Side-chain substitutions in a nanobody modelled against a Halorussus DUF7344 protein

Target, a DUF7344 domain-containing protein from Halorussus (possibly one domain of it): MSDDDFPEDKGELRGVVENDSSIVDRSPSVTADLNTVFSLLSNEHCRYLLYYLVTKEGEVAEIDDAVKGVSKYKAAGEETDKQVNREKVRIELHHSLLPKLRDAEVIDYDQRHGTIRFTGDSALVEWVDHAQHEEVE

Starting binder, a 117-residue nanobody (VHH): QVQLQESGGGLVQAGGSLRLSCAASGSIFRGSLIGWYRQAPGKQRELVAVIASGLTQYADSVKGRFTISRDNAKNTVYLQMDSLRPEDTAVYYCNAIRLRAGSEHYWGQGTQVTVSS

This is the structural model for those sequences.
């Protein structure tokens, strides 16, 4: 996985909301930055975590449930009966996936309570939904 | 085997236009996010525009000047570049990200765009 190949996010996507519906993202969120979005989507396990989090529709998710959700997507992608090790998934969330999503400002993570909230904008949600439809559905 | 092939680069005066083409294999075209990157001398490669079957998105530096589009019958993605500026001078690369296990990336060879003042 070569997510470190993407440049710094100097080309932030700004201000233009492409939808005309009631979903208005006036947040200074950098999730609309093109490089950040596609760095996340190029990473298989980041995609799985995002697929899970978007299904929560902005509700708080427990980290233990996120581990189960990511593990479910990993199991579906495997062609063998290789077991998914949930403890390896938990370690990956804590050391790689959650820091990456937090740095991209697409989640709020409460370590004290073990909870996550997806905070990505509507543009990111549209791209995640598209990717999920192509990959899983 | 060639998975992605760019064409359409060249020399153009500032304010001019060029259209780049990226021909993809059918299996790459259908199952991927396809985009254009560019790299100017001494600079890092940057993502310019991306298209999927119903979505497009652009870097701020090109928004309103560049248009990405696709022709499904030809398995081809286009980048229409209007109002070109000298700072658009770069090698432009087509890229495809396969949406499946393994996180596969495919890159074209690049096509040079030079914008003279």
């Amino acid at each position: 996985m070569s997510d470190d190949d993407f440049p710094e996010d100097k080309g932030e996507l700004r201000g233009v909301v492409e939808n005309d519906s009631s979903i208005v993202d006036r947040s200074p969120s950098v999730t609309a930055d093109l490089n950040t979005v596609f760095s996340l989507l190029s990473n298989e396990h980041c995609r799985y975590l995002l697929y899970y989090l978007v299904t929560k529709e902005g509700e708080v998710a427990e980290i233990d449930d996120a581990v189960k959700g990511v593990s479910k997507y990993k199991a579906a992608g495997e062609e063998t009966d290789k077991q998914v090790n949930r403890e390896k998934v938990r370690i990956e969330l804590h050391h790689s996936l959650l820091p990456k999503l937090r740095d991209a400002e697409v989640i709020d993570y409460d370590q004290r309570h073990g909870t996550i909230r997806f905070t990505g904008d509507s543009a990111l949600v549209e791209w995640v939904d598209h990717a999920q439809h192509e990959e899983v559905e | 085997q060639v998975q992605l092939q760019e064409s359409g680069g060249g020399l153009v005066q500032a304010g001019g236009s060029l259209r780049l083409s990226c021909a993809a294999s059918g299996s790459i075209f259908r199952g991927s996010l396809i985009g254009w990157y560019r790299q100017a001398p001494g600079k890092q490669r940057e993502l310019v525009a991306v298209i999927a079957s119903g979505l497009t998105q652009y870097a701020d530096s090109v928004k309103g000047r560049f248009t990405i589009s696709r022709d499904n019958a030809k398995n081809t993605v286009y980048l229409q570049m209007d109002s070109l500026r000298p700072e658009d001078t770069a090698v432009y690369y087509c890229n495809a990200i396969r949406l499946r296990a393994g996180s596969e990336h495919y890159w074209g060879q690049g096509t040079q765009v030079t914008v003279s003042s």

The site is mainly helical. Target residues Leu34, Phe38, Leu41 and Trp127 form a hydrophobic patch, bordered by Ser42, Glu44 and Arg47 and by His130, Ala131, Glu134 and Glu135. The binder meets it with all three CDR loops and part of its framework. Numbering is sequential along each chain, not by an antibody scheme. All structures and outcomes here are computed, and none comes from an experiment. Each candidate is made from, and compared with, the working design, the best up to that point.

The first candidate carries R98Q in CDR3, where the binder's Arg98 only grazes target Arg47. It is favored by the calculation and becomes the working design. Gln98 makes equally slight contact, and binder Ser103 loses its hydrogen bonds to the target backbone. The contacts do not explain the gain, though removing a positive charge near Arg47 may help.

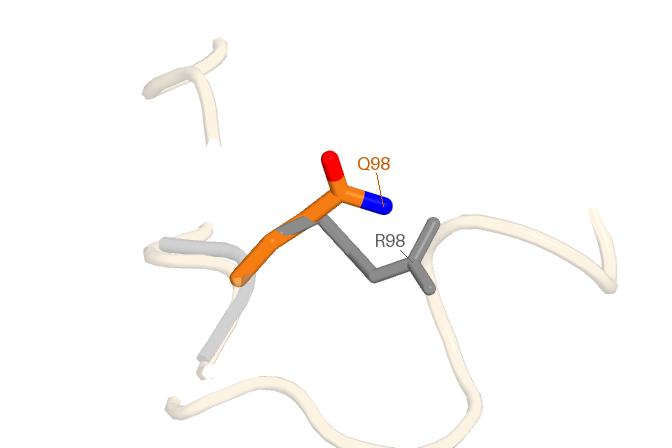
R98Q, with no target residue close enough to draw; in close-ups the old side chain is gray, the new one orange and target residues blue. Dashes in these pictures mark polar contacts in a single prediction; some don't hold up in repeat predictions, and the text doesn't count them.

Next come L55S in CDR2 and R100L in CDR3. Leu55 rests against target Glu126 and Trp127, while Arg100 brushes Glu44, Arg47 and Glu135. The candidate scores far below the working design, and the model cannot place it reliably. Losing a nonpolar cover for Trp127 is a plausible cause, but the two substitutions are not separated.

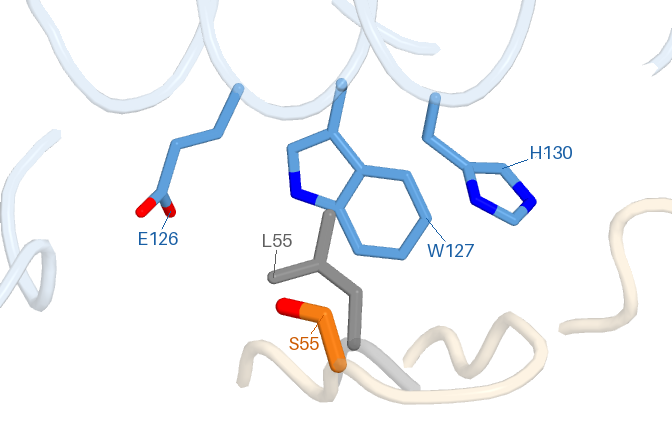
L55S laid onto the earlier design's pose, with target Glu126, Trp127 and His130.

L55D alters the same leucine, together with L99M in CDR3, where Leu99 lies against target Arg47, Ala131 and Glu134. This pair is strongly disfavored, again with no dependable pose. Aspartate would bring a negative charge near target Glu126. Both polar replacements suggest that position 55 needs a hydrophobic group, although Met99 may share the blame.

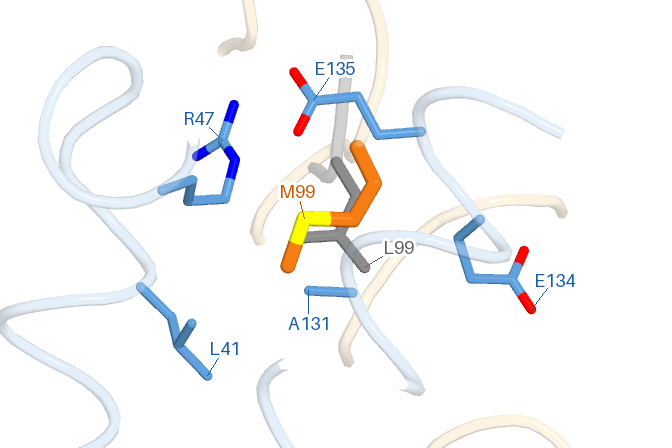
L99M with target Leu41, Arg47, Ala131, Glu134 and Glu135.

Another candidate combines I34V in CDR1 with Q57M in CDR2. Binder Ile34 has no steady contact, whereas Gln57 touches target Leu34 and Trp127 and hydrogen-bonds to the latter. The pair is predicted to boost binding, and both are kept. Met57 spreads across target Asp33, Leu34, Val37 and Trp127, Val34 just reaches Phe38, and binder Ala52 gains a backbone hydrogen bond to His130. A nonpolar chain probably suits this greasy surface better than an amide, though its effect is not isolated.

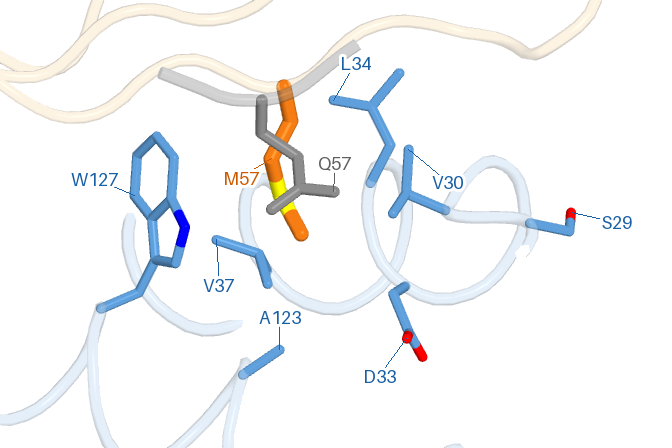
Q57M with nearby target residues, including Asp33, Leu34, Val37 and Trp127.

T56F and N95V replace a CDR2 threonine that skims target Trp127 and a CDR3 asparagine that leans on Phe38. The score is essentially unchanged, and neither is adopted. Phe56 still only skims Trp127, and Val95 keeps the Phe38 contact. Added hydrophobicity seems to offer little when it reaches no new surface.

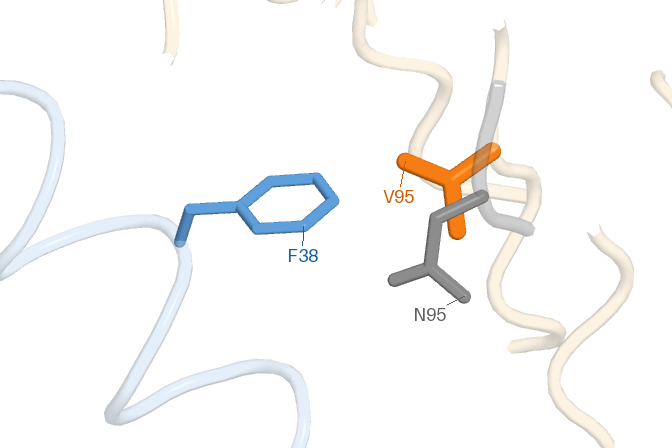
N95V with target Phe38.

L99P acts alone on the leucine now lying against target Arg47 and Ala131. By the score it is far inferior. Pro99 makes a backbone hydrogen bond to Arg47, but the leucine's packing is gone, as is the bond from binder Arg100 to Arg47. Proline probably covers too little surface and may also constrain CDR3 awkwardly.

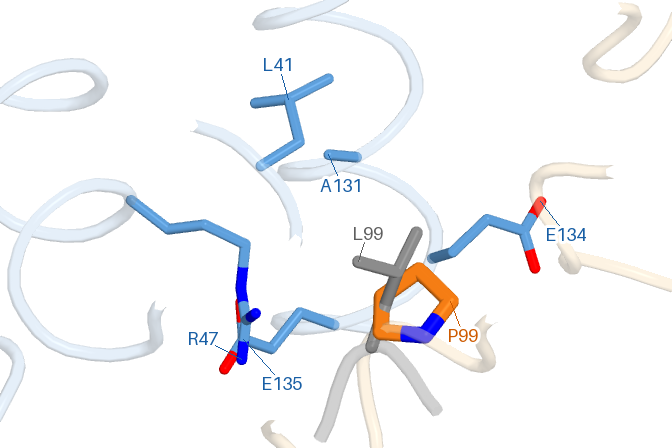
L99P with target Leu41, Arg47, Ala131, Glu134 and Glu135.

Further along CDR3 come G102E and S103H. Gly102 hydrogen-bonds through its backbone to target Glu44, and Ser103 lightly touches Glu44 and Arg47. The calculation strongly disfavors the pair, and the pose shifts. His103 contacts both target residues and hydrogen-bonds to Arg47, but Glu102 sits close to the like-charged Glu44. Repulsion, and perhaps the loss of glycine's flexibility, may outweigh the new contacts.

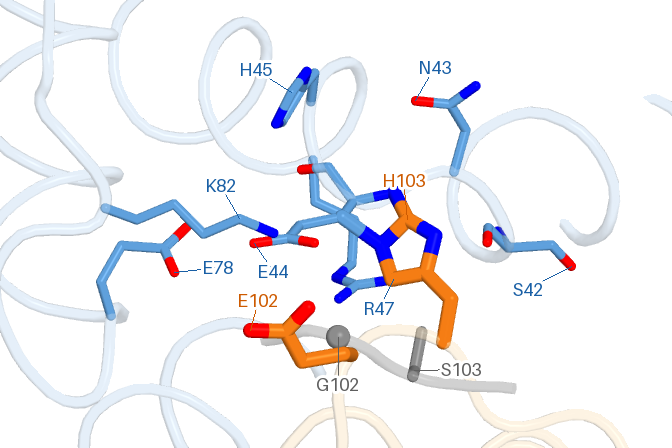
G102E and S103H with nearby target residues, including Ser42, Glu44, His45 and Arg47.

V50P is paired with R100A. Val50, in CDR2, sits among target Leu34, Phe38 and Trp127, and Arg100 makes a backbone hydrogen bond to Arg47. The candidate scores below the working design. Pro50 keeps the same neighbors, but Ala100 lacks the hydrogen bond, and binder framework residue Tyr37 loses Phe38. Proline may distort its strand, although either substitution could be responsible.

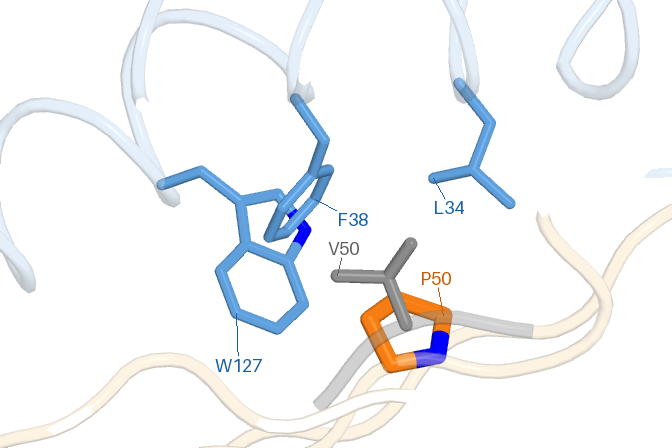
V50P with target Leu34, Phe38 and Trp127.

I97A and R100Y change that arginine again, along with the CDR3 isoleucine that covers target Phe38 and Ser42. Together they are predicted to diminish binding sharply. Ala97 reaches only Ser42, and Tyr100 merely grazes Arg47 and Glu135, without the backbone bond. Uncovering part of Phe38 is a likely cost, but the substitution at 100 may contribute.

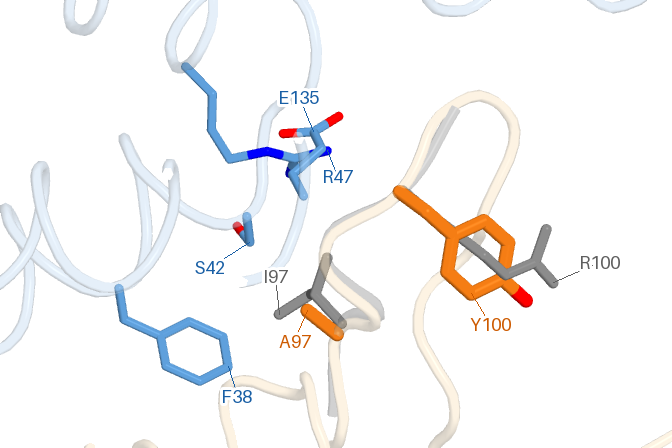
I97A and R100Y with target Phe38, Ser42, Arg47 and Glu135.

In CDR1, G31D and G35K replace glycines in marginal contact with target Glu134 and Phe38, respectively. The result is far inferior by the score, and no trustworthy pose emerges. Aspartate could repel Glu134, while lysine could force a long, charged chain against the hydrophobic patch. Either might disrupt the interface.

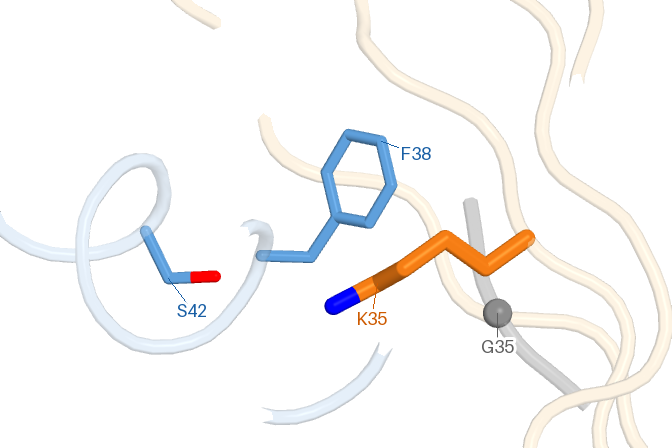
G35K with target Phe38 and Ser42.

L33Y changes only the CDR1 leucine that nestles against target Phe38, Leu41 and Trp127. It scores far below the working design. Yet Tyr33 retains those neighbors, reaches His130 and Ala131, and hydrogen-bonds to His130 and the backbone of Trp127 and Ala131. Elsewhere, binder Ala52 and Arg100 lose their backbone hydrogen bonds. The larger ring may crowd the site and bury a hydroxyl at some cost, so a richer set of contacts need not mean a better fit.

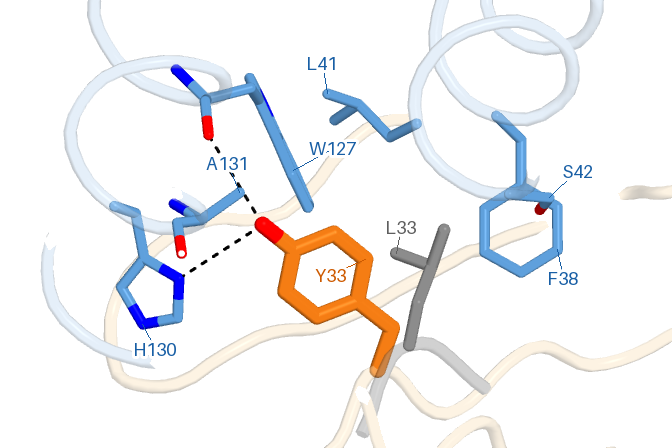
L33Y with target Phe38, Leu41, Ser42, Trp127, His130 and Ala131.

M57L exchanges the methionine that spans target Asp33, Leu34, Val37 and Trp127. The calculation shows no clear preference, so methionine stays. Leu57 gives up Asp33 but keeps the hydrophobic partners, suggesting that nonpolar coverage matters more here than the particular side chain.

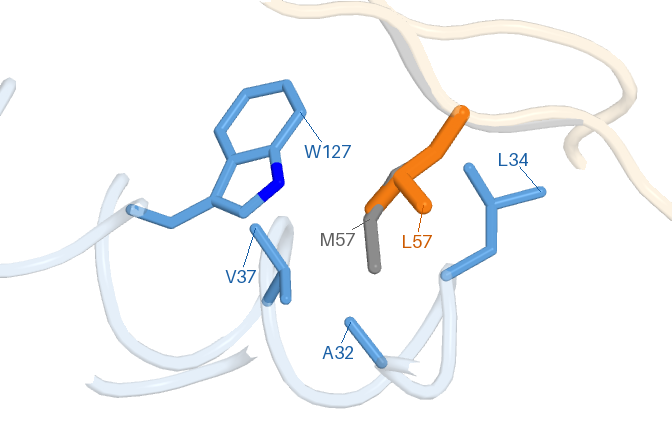
M57L with target Ala32, Leu34, Val37 and Trp127, the old binder laid onto the new pose.

The next candidate has A52L in CDR2 and H105Q in CDR3. Ala52 touches target Trp127 and has its backbone bond to His130, while His105 rests on Ser42 and hydrogen-bonds to its backbone. The pair is superior by the score, and both enter the working design. Leu52 lies against Trp127, His130 and Ala131, whereas Gln105 has no lasting contact. Binder Ser53 gains a hydrogen bond to Glu134, binder Leu33 trades Trp127 for Ser42, and Arg100 loses its bond to Arg47. Leucine probably fills space that alanine leaves empty.

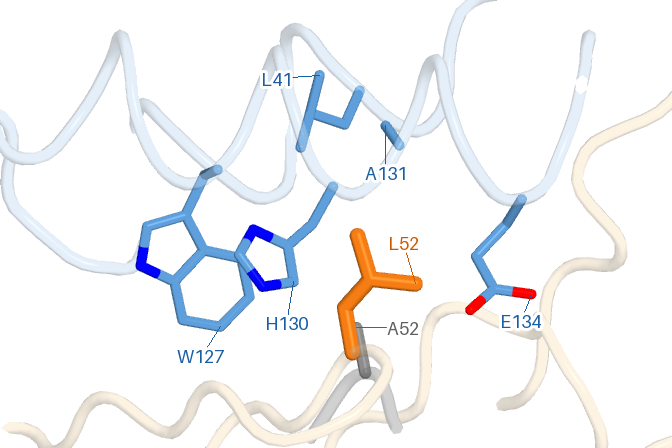
A52L with target Leu41, Trp127, His130, Ala131 and Glu134.

L52A then reverses the substitution against target Trp127, His130 and Ala131, leaving Gln105 in place. The reversal is disfavored. Ala52 contacts only Trp127, and the bond from binder Ser53 to Glu134 disappears. This isolates a benefit from Leu52, probably through fuller packing against the helix, but does not establish one from Gln105.

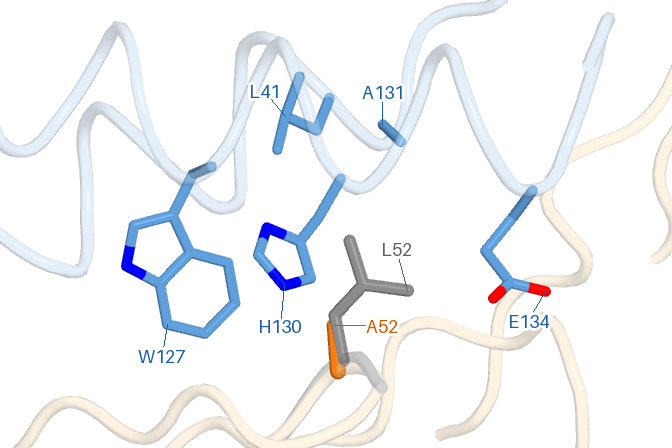
L52A with target Leu41, Trp127, His130, Ala131 and Glu134.

V50W and A59V enlarge two CDR2 residues, the valine among target Leu34, Phe38 and Trp127 and an alanine against Leu34. Predicted binding diminishes greatly. Trp50 additionally reaches Val37 and Leu41, but binder Met57 loses Asp33 and Val37, and Val59 is left with a glancing contact to Leu34. The extra bulk, from either substitution, may displace neighbors that already fit.

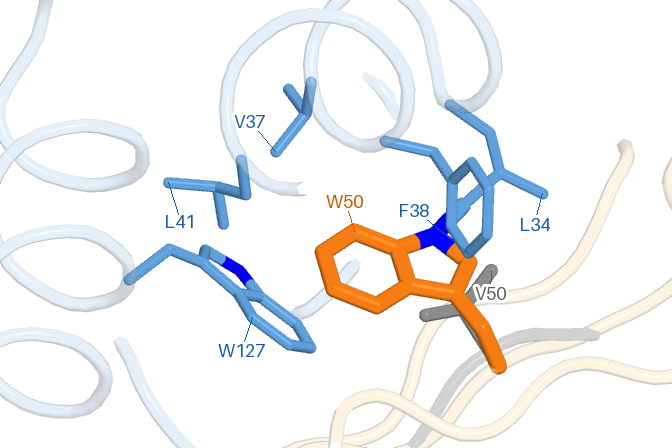
V50W with target Leu34, Val37, Phe38, Leu41 and Trp127, the old binder laid onto the new pose.

V34L and V50I alter the same valine at 50 and the CDR1 valine that brushes target Phe38. The candidate scores about level with the working design and is not retained. Ile50 adds target Val37 to the existing contacts, the binder's Leu34 has no steady partner, and CDR3 rearranges its hydrogen bonds. Position 50 appears to tolerate a modestly larger branched chain.

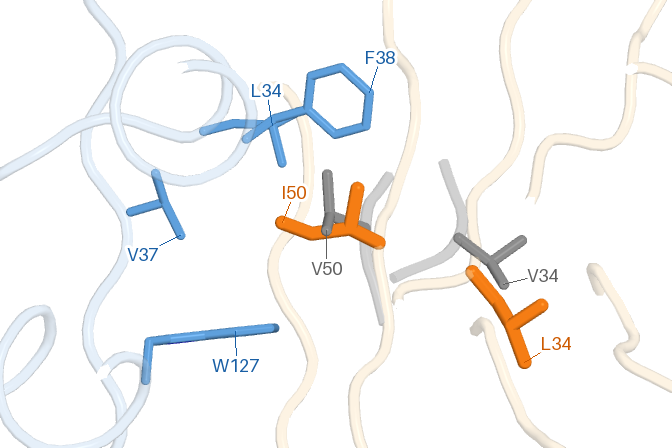
V50I and V34L with target Leu34, Val37, Phe38 and Trp127.

Y58F accompanies L99K. Tyr58, in CDR2, hardly reaches target Leu34, and Leu99 now lies against Arg47, Ala131 and Glu135. The calculation disfavors this candidate. Phe58 remains peripheral, while Lys99 contacts Glu134 and Glu135 and hydrogen-bonds to the Glu134 backbone, leaving Arg47 and Ala131. As with proline, losing leucine's packing is a likely cost, which the nearby acids apparently do not repay, though Y58F is not tested alone.

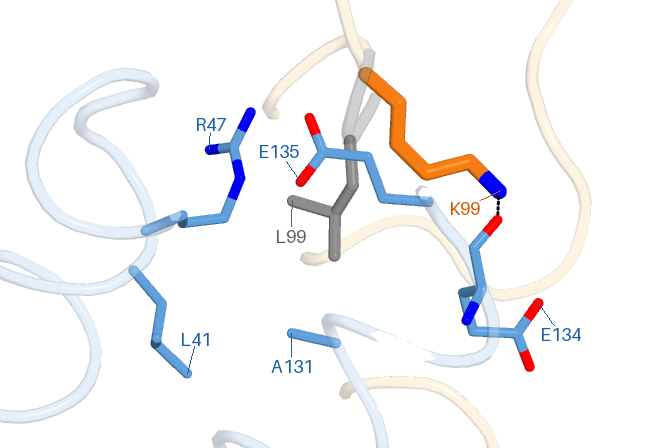
L99K with target Leu41, Arg47, Ala131, Glu134 and Glu135.

L33E and T56L replace the leucine now against target Phe38, Leu41 and Ser42 and the threonine at the edge of Trp127. The pair scores far below the working design. Glu33 keeps only Phe38, Leu56 stays marginal, and binder Leu52 loses His130. A carboxylate in the hydrophobic patch is the likelier cause, consistent with the tyrosine result in pointing to a snug, nonpolar site.

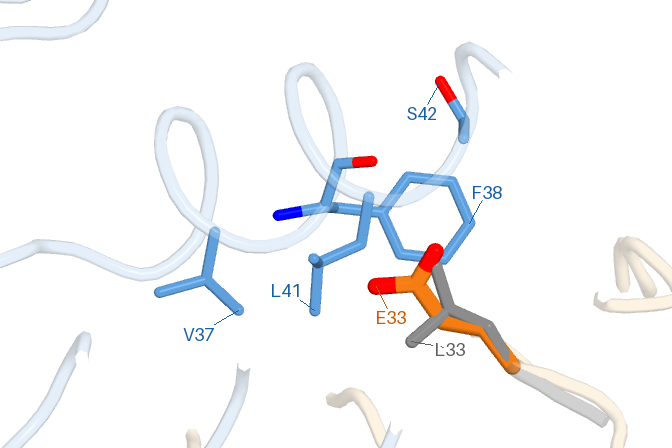
L33E with target Val37, Phe38, Leu41 and Ser42, the old binder laid onto the new pose.

The best design overall carries I34V, A52L, Q57M, R98Q and H105Q. It scores far above the starting binder, and its interface is predicted with confidence.

Final binder: QVQLQESGGGLVQAGGSLRLSCAASGSIFRGSLVGWYRQAPGKQRELVAVILSGLTMYADSVKGRFTISRDNAKNTVYLQMDSLRPEDTAVYYCNAIQLRAGSEQYWGQGTQVTVSS

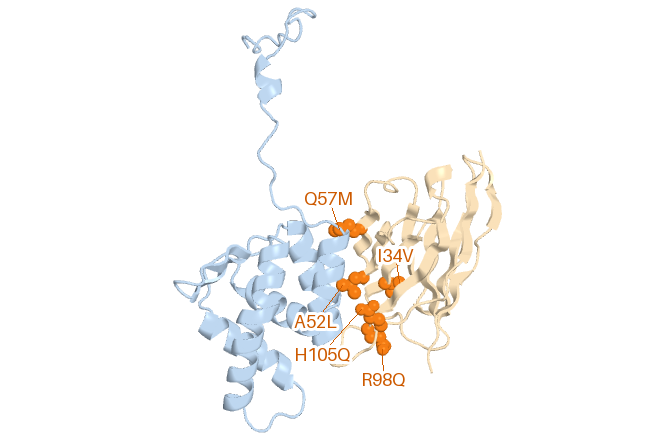
The whole final complex, with the target pale blue, the binder pale orange and side chains that differ from the start as orange spheres.

The predictions favor medium-sized nonpolar side chains over the target's hydrophobic patch. On the binder, that means leucine at 33 against Phe38 and Leu41, valine or isoleucine at 50, leucine at 52 against Trp127, His130 and Ala131, and methionine or leucine at 57 over Leu34 and Val37. Leu55, Ile97 and Leu99 also appear worth keeping, although only position 99 among them is tested alone. Framework Tyr37 and Leu47 complete the cover on Phe38. At the rim, the favored design has glutamine at 98 near target Arg47, Ser53 bonded to Glu134 and Gly102 bonded to Glu44.

The predictions disfavor tyrosine at 33, alanine at 52 and proline at 99. With less certainty, because the substitutions come in pairs, they also argue against tryptophan or proline at 50, charges within the hydrophobic patch, and acidic side chains beside target Glu44, Glu126 or Glu134.